The binder covers a mixed surface of inorganic diphosphatase: a stretch rich in histidine, lysine and proline, neighboring acidic loops, and a hydrophobic patch of phenylalanines. It is an antibody Fv, and both its VH and VL domains reach the target.

Target sequence: MENNTSQIDKYATQFIGKEVEIKIDRPLHSKHPKHGFVYEVNYGFVPDTKAPDGEEIDAYLLGVDMPVDTYKGKCIAVIHRLNDTDDKLIIVPTSSEDINDEEIKKATYFQEQFFISEIIRKTVE

Starting design: VH: QVQLVQSGAEVKKPGSSVKVSCKASGYTFYNKAIHWVRQAPGQGLEWMGEIVLAYGSLDYNQRFKGRVTITADESTSTAYMELSSLRSEDTAVYYCARDYFEEIPAMGIWGQGTLVTVSS VL: DIVMTQTPLSLSVTPGQPASISCRSSQSLTFEFGLILLHWYLQKPGQSPQLLIYEASNRASGVPDRFSGSGSGTDFTLKISRVEAEDVGVYYCMQSREVPRTFGQGTKLEIK

Folding the sequences together gives this model.
């Protein structure tokens, strides 16, 4: 019981349920400049945060159908990558808080298909 | 923090091969490119190629294609660059570097460099 | 291949004075949605290169705010508002718009 909780990196899950402002550096419809896949959602990071790799925490913005530069939304989940060191926040508008795991998987598949990942819905504190 | 530690200096004869290792400590480099860049004495920087394990991508500078082989071993977090058919012009410091960001190809973390001397 | 041309190739600066380095690419470095794939590196004497500026204008972590980058298309500038002794070294621009990645020939900064 405690081993599973202690193995989950708490740096990202602390944001679940909180309003978070993110900066988008890969807007919706932009192409990855090396790997060529198209970002099917806005993708960015939480300024002034640190992931274990020393970079800002990355985030997917779901439920926004136009490219944006910044967004303030609610974190409803974390994508935990089992074969990578980075977790990703799932940020949504307040009108979209009921997005389910299947919808998260579909919306993020364009990038997450290259990783082994799981969706975490609960803060581990 | 991520650090890249390279293998030690080597002295090689013309026509032989050299294999330089680059070990990442801290985190894996599965989703970020490992680049190889060389610098001949008193000269600028020359990109040789890159590898990204997550996407199965491998790119070479055509100036070296056929002589350079870049590989990586995720289980040991170690990348390798092998340069064959060495010439005196291949005398240089060889650097590995990792992209700092998953989404931006910008070499943010560099190894200490490995001097390879090719002389007869 | 995209050719990166730096000017000047060397400069000698009194401490506390500004410095400016130009980089020109043979092709536009702008990618989709205005992404600019131009980066600046500093190689201090006896050291490996270190990233200073990414995407033309963003400072890498730990880089002092006296360093700034600007430019778009094919013309880019690195500025140091007040040069310090620790800024000595060779500055390189690098494009990652396409493979092969290419560097400028370098600009050596020295203190008078």
């Amino acid at each position: 019981m405690e081993n599973n909780t202690s193995q989950i990196d708490k740096y990202a899950t602390q944001f679940i349920g909180k309003e978070v402002e993110i900066k988008i550096d890969r807007p919706l419809h932009s192409k990855h400049p090396k790997h060529g896949f198209v970002y099917e959602v806005n993708y960015g990071f939480v300024p002034d945060t640190k992931a274990p790799d020393g970079e800002e925490i990355d985030a997917y913005l779901l439920g926004v159908d136009m490219p944006v530069d910044t967004y303030k939304g609610k974190c409803i989940a974390v994508i935990h990558r089992l074969n990578d060191t980075d977790d990703k926040l799932i940020i949504v508008p307040t009108s979209s808080e009921d997005i389910n795991d299947e919808e998260i998987k579909k919306a993020t598949y364009f990038q997450e298909q290259f990783f082994i990942s799981e969706i975490i819905r609960k803060t581990v504190e | 923090q991520v650090q890249l530690v390279q293998s030690g200096a080597e002295v090689k004869k013309p026509g032989s091969s050299v294999k330089v290792s680059c070990k990442a400590s801290g985190y894996t480099f599965y989703n970020k490119a490992i680049h190889w860049v060389r610098q001949a004495p008193g000269q600028g920087l020359e990109w040789m190629g890159e590898i990204v394990l997550a996407y199965g991508s491998l790119d070479y500078n055509q100036r070296f294609k056929g002589r350079v082989t870049i590989t990586a071993d995720e289980s040991t977090s170690t990348a390798y660059m092998e340069l064959s058919s060495l010439r005196s012009e291949d005398t240089a410091v060889y650097y590995c570097a990792r992209d700092y960001f998953e989404e931006i190809p910008a070499m943010g973390i560099w190894g200490q460099g490995t001097l390879v001397t090719v002389s007869s | 291949d995209i050719v990166m041309t730096q000017t000047p190739l060397s400069l000698s600066v009194t401490p506390g004075q500004p410095a400016s380095i130009s980089c020109r690419s043979s092709q536009s470095l702008t990618f989709e949605f205005g992404l600019i794939l131009l980066h600046w590196y500093l190689q201090k004497p006896g050291q490996s290169p270190q990233l200073l500026i990414y995407e033309a204008s963003n400072r890498a972590s730990g880089v002092p705010d006296r360093f700034s980058g600007s430019g778009s298309g094919t013309d880019f500038t690195l500025k140091i508002s007040r040069v310090e002794a620790e800024d000595v070294g060779v500055y390189y621009c690098m494009q990652s718009r396409e493979v092969p990645r290419t560097f400028g020939q370098g600009t050596k900064l020295e203190i008078k």

Every structure and effect described here is computed rather than measured, with outcomes drawn from comparisons of predicted interfaces. Residues are numbered sequentially along each chain, not by an antibody scheme. Binder residues are marked VH or VL, and unmarked residues belong to the target. Each step modifies the best design so far, the incumbent.

Step 1 is VH V52H+A54L. In CDR-H2, VH Val52 rests against Lys34 and His35, and VH Ala54 against Phe115. The pair is strongly disfavored by the calculation. No reliable binding arrangement emerges, so the new contacts are unknown. The larger side chains may crowd the loop against the target, but either could be responsible.

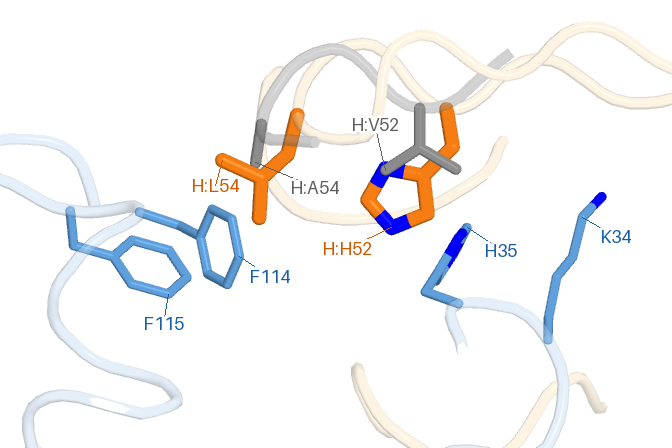
VH V52H+A54L is shown with Lys34, His35, Phe114 and Phe115, with old side chains in gray, new ones in orange and target residues in blue. Throughout, dashed lines are the polar contacts of just the one model drawn; the text follows the consensus of the predictions, so the two can differ.

Step 2, VH F101N, replaces a CDR-H3 phenylalanine that lies against Glu55. The variant performs about the same in silico, and the incumbent stays. The asparagine still meets Glu55, while VH Ala33 picks up a contact with Lys34. The aromatic ring apparently contributes little beside this acidic residue.

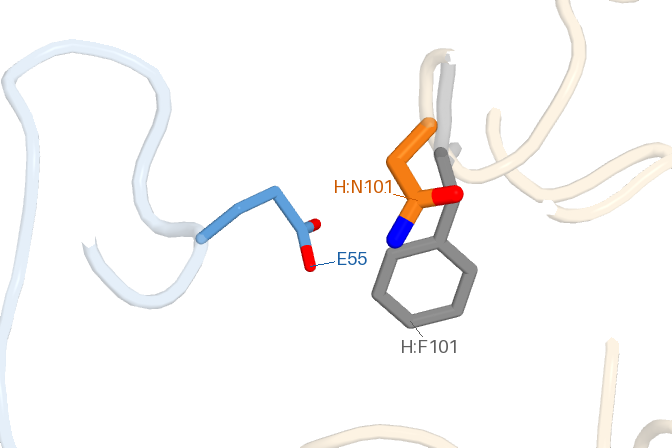
VH F101N is shown beside Glu55.

Step 3 makes the replacement VH N31S in CDR-H1, where the asparagine hydrogen-bonds to Asp84 and touches both Asp84 and Phe115. This design outperforms the start in silico and becomes the incumbent. Serine keeps the hydrogen bond and the Phe115 contact without pressing against Asp84, and VH Glu103 now touches Asp25. A shorter polar side chain probably supplies the same bond with an easier fit.

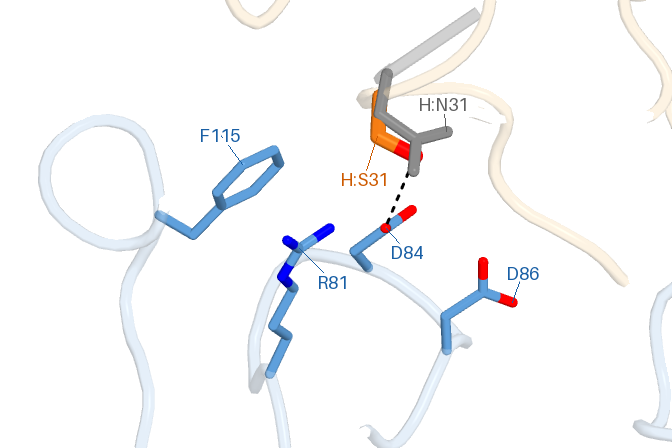
VH N31S appears with Arg81, Asp84, Asp86 and Phe115.

Step 4, VL L37H, alters a CDR-L1 leucine that only grazes Pro33. It underperforms by a wide margin in silico, and the binder can no longer be placed with confidence. So slight an original contact does not explain the loss. Perhaps a polar ring disrupts packing that supports the binder's own loops.

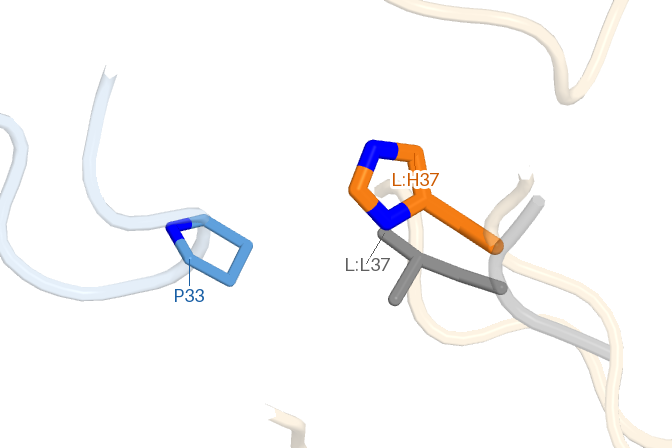
VL L37H is shown next to Pro33.

Step 5 combines VH Y100L + VL L37I. The tyrosine lies against Glu55, and the leucine again only brushes Pro33. The calculation finds little difference, so neither replacement is kept at this step. VH Leu100 maintains the Glu55 contact, and VL Ile37 settles against Pro33. Both positions seem to tolerate an aliphatic side chain.

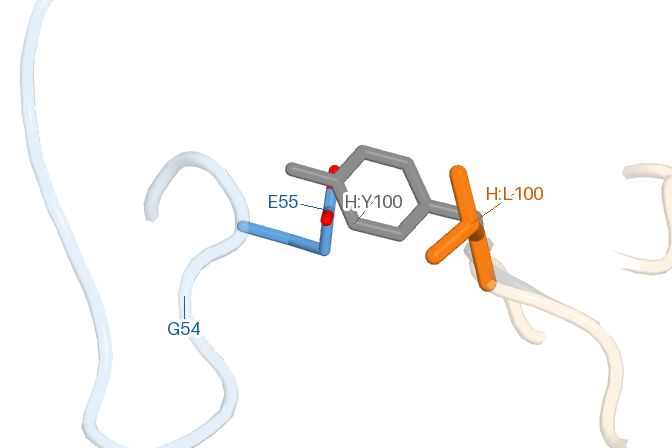
VH Y100L is drawn with Gly54 and Glu55.

Step 6 is VH I109P, at a CDR-H3 residue in marginal contact with Asp53. The calculation disfavors it. Proline makes no persistent target contact, VH Val2 loses Asp53, and VH Tyr27 loses Asp53 and Thr85, although VH Thr28 gains Asp84 and VL Phe31 gains His32. These scattered changes suggest that proline's constrained backbone shifts the neighboring segments.

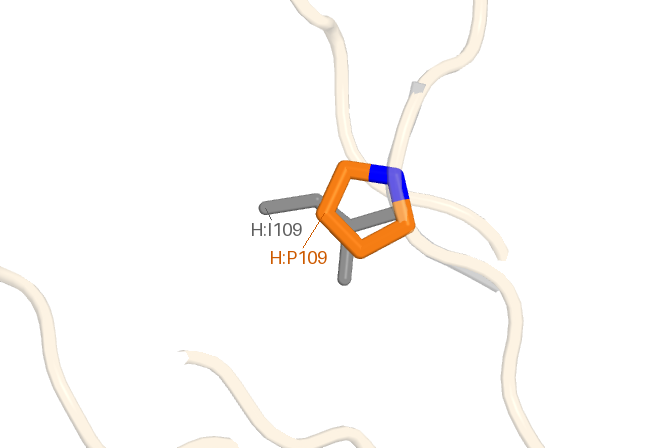
VH I109P is shown with the old binder laid onto the new pose and no target residue near enough to draw.

Step 7, VH Y100L+F101K, changes adjacent CDR-H3 residues. In the incumbent, the tyrosine rests on Glu55 and the phenylalanine skims Glu55 and Glu56. The pair is strongly favored by the calculation, and both replacements carry forward. VH Leu100 only just reaches Glu55, but VH Lys101 lies along it, hydrogen-bonds to the Glu56 backbone and forms a salt bridge with Asp58. VL Leu37 also closes onto Pro33. A long, positive side chain in an acidic site is the likely explanation, consistent with the neutral results of steps 2 and 5, though the lysine is not tested alone.

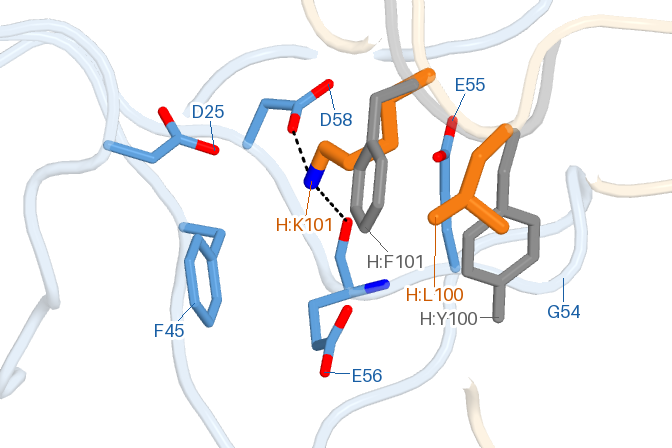
VH Y100L+F101K is shown among Asp25, Phe45, Gly54, Glu55, Glu56 and Asp58.

Step 8 is VH D59W+R98K. The aspartate forms a salt bridge with Lys34, and the arginine lightly touches Asp53 and Glu55. In silico the result is roughly level with the incumbent, which remains. VH Trp59 leans on Lys34, while VH Lys98 has no lasting target contact. VH Ser57 loses its hydrogen bond to Lys34, and VH Tyr55 loses Phe115. A new salt bridge from VH Asp99 to Lys34 may offset these losses.

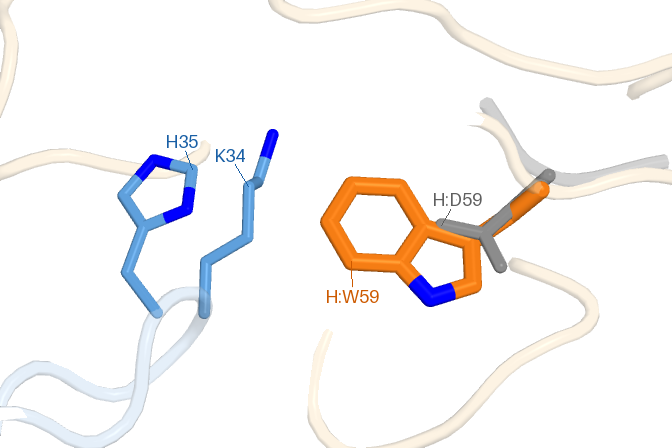
VH D59W appears beside Lys34 and His35.

Step 9 pairs VH E103S + VL E32S. VH Glu103 contacts Asp25, Arg26 and Tyr43 and bonds to Arg26 through its own backbone, with its carboxylate near Asp25 and Asp58. VL Glu32 touches Lys31. The variant outperforms the incumbent in silico and takes its place. VH Ser103 keeps only the backbone bond, and VL Ser32 retains Lys31 while adding a hydrogen bond to its backbone. Elsewhere VL Phe33 gains Pro67, whereas VH Tyr27 loses Asp53 and VH Ser57 loses its bond to Lys34. Relief of charge repulsion plausibly helps, but the contributions of the two serines cannot be separated.

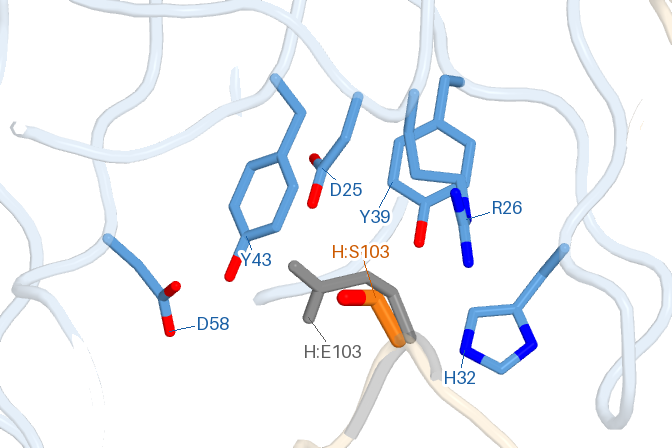
VH E103S is drawn with Asp25, Arg26, His32, Tyr39, Tyr43 and Asp58.

Step 10, VH S103G+P105Y, replaces the serine whose backbone bonds to Arg26 and a proline that sits against Pro33. The calculation disfavors this design heavily. Glycine preserves the backbone bond, but tyrosine leaves Pro33 to contact His32 and Lys34 and hydrogen-bond to His35. VH Val52 loses Lys34 and His35, and VH Arg98 loses its bond to the Asp53 backbone, although VH Tyr30 gains one to the Phe114 backbone. The bulky ring may displace CDR-H2, and both replacements could loosen CDR-H3.

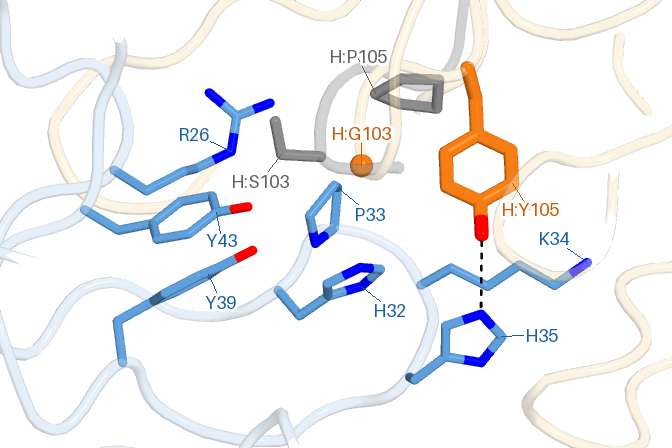
VH S103G+P105Y is shown with target residues including Arg26, His32, Pro33, Lys34 and His35.

Step 11 is VH Y30S+A54L. The tyrosine lies against Asn83 and Phe115, and the alanine also meets Phe115. The pair greatly underperforms in silico. VH Ser30 makes no stable contact, while VH Leu54 reaches both Phe114 and Phe115. Along CDR-H1, VH Thr28 loses Thr85, VH Ser31 loses its bond to Asp84, and VH Lys32 no longer packs against Asp53. The tyrosine may brace this loop, or the leucine may push it away from the target.

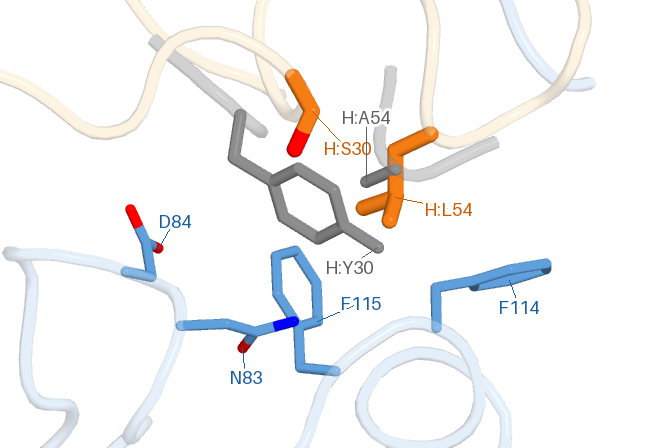
VH Y30S+A54L appears with Asn83, Asp84, Phe114 and Phe115.

Step 12 joins VH Y55D + VL F33Y. VH Tyr55 nestles among His35, Phe37, Phe114 and Phe115, and VL Phe33 covers Pro27, His29, Ser30 and Pro67. This combination is strongly disfavored by the calculation. VH Asp55 offers only a hydrogen bond to His35, and VL Tyr33 keeps its neighbors except Pro27. VH Thr28 gains contacts with Asp84 and Thr85, but VH Ala54 loses Phe115, and hydrogen bonds from VH Arg98 to Asp53 and VH Glu102 to Gln111 disappear. Trading a ring for a charge in an aromatic cluster is probably costly, although the VL replacement may contribute.

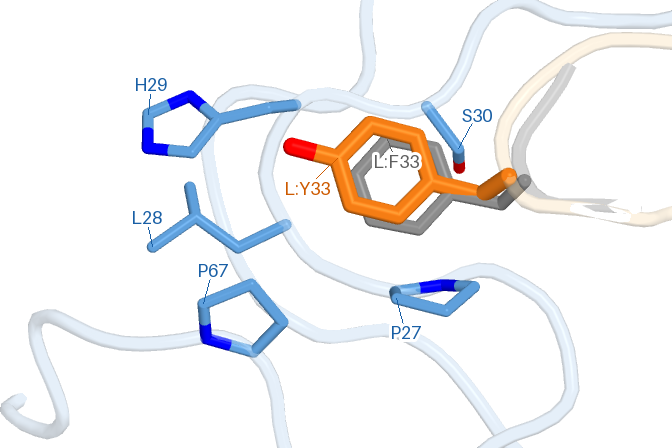
VL F33Y is shown against Pro27, Leu28, His29, Ser30 and Pro67.

Step 13, VH K32L+A54V, replaces a lysine that forms salt bridges with Asp53 and Asp86, together with the alanine beside Phe115. The design underperforms the incumbent in silico. VH Leu32 finds no steady partner, while VH Val54 touches Phe114 and Phe115. VH Val52 loses Lys34, and VH Ser103 gains packing against Arg26. The missing salt bridges are a likely cause, though added bulk at VH position 54 could also matter.

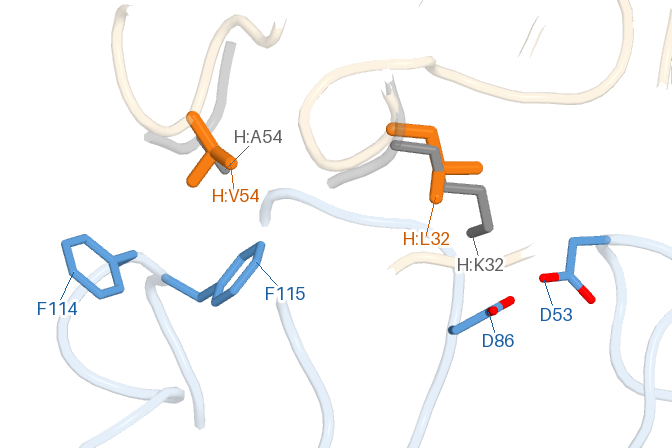
VH K32L+A54V is drawn with Asp53, Asp86, Phe114 and Phe115.

Step 14, VH Y27F, removes the hydroxyl from a tyrosine that rests on Thr85. The calculation rates the two designs about equally, and the incumbent stands. The phenylalanine lightly brushes Asp53 and Thr85, and the hydroxyl appears to matter little in this setting.

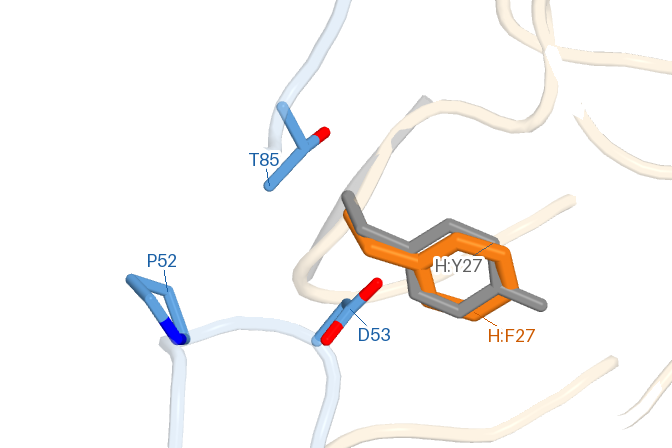
VH Y27F appears with Pro52, Asp53 and Thr85.

The best design overall is the incumbent from step 9, which carries VH N31S+Y100L+F101K+E103S and VL E32S. It far outperforms the start in silico, and its interface is predicted with confidence.

Final design: VH: QVQLVQSGAEVKKPGSSVKVSCKASGYTFYSKAIHWVRQAPGQGLEWMGEIVLAYGSLDYNQRFKGRVTITADESTSTAYMELSSLRSEDTAVYYCARDLKESIPAMGIWGQGTLVTVSS VL: DIVMTQTPLSLSVTPGQPASISCRSSQSLTFSFGLILLHWYLQKPGQSPQLLIYEASNRASGVPDRFSGSGSGTDFTLKISRVEAEDVGVYYCMQSREVPRTFGQGTKLEIK

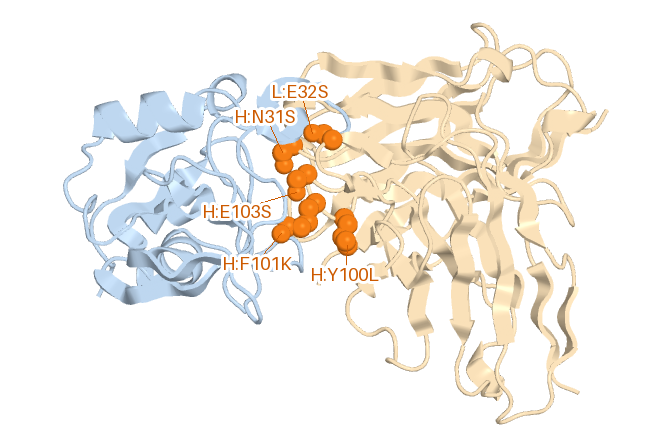
The whole final complex is shown with the target in pale blue, the binder in pale orange and side chains that differ from the start as orange spheres.

Against this target, the predictions favor a binder that complements the acidic surface. That means lysine at VH 101 reaching Asp58, alongside leucine at VH 100, and lysine at VH 32 pairing with Asp53 and Asp86. Small, neutral polar side chains are favored at VH 31 beside Asp84 and, taken together, at VH 103 and VL 32. The preferred model meets the target's basic residues with acids: VH Glu50 pairs with Lys34, VH Glu102 with Arg81 and Lys88, and VL Glu55 with Arg26, although no step varies these three.

Around these charges, the predictions favor keeping aromatic rings at VH 30 and VH 55 on the Phe115 patch and at VL 33 near Pro27, with VH Pro105 and an aliphatic residue at VL 37 against Pro33. They argue against histidine at VL 37 and proline at VH 109. With less certainty, since the replacements come in pairs, they also argue against added bulk at VH 52, 54 or 105 and against acidic side chains at VH 55 or 103.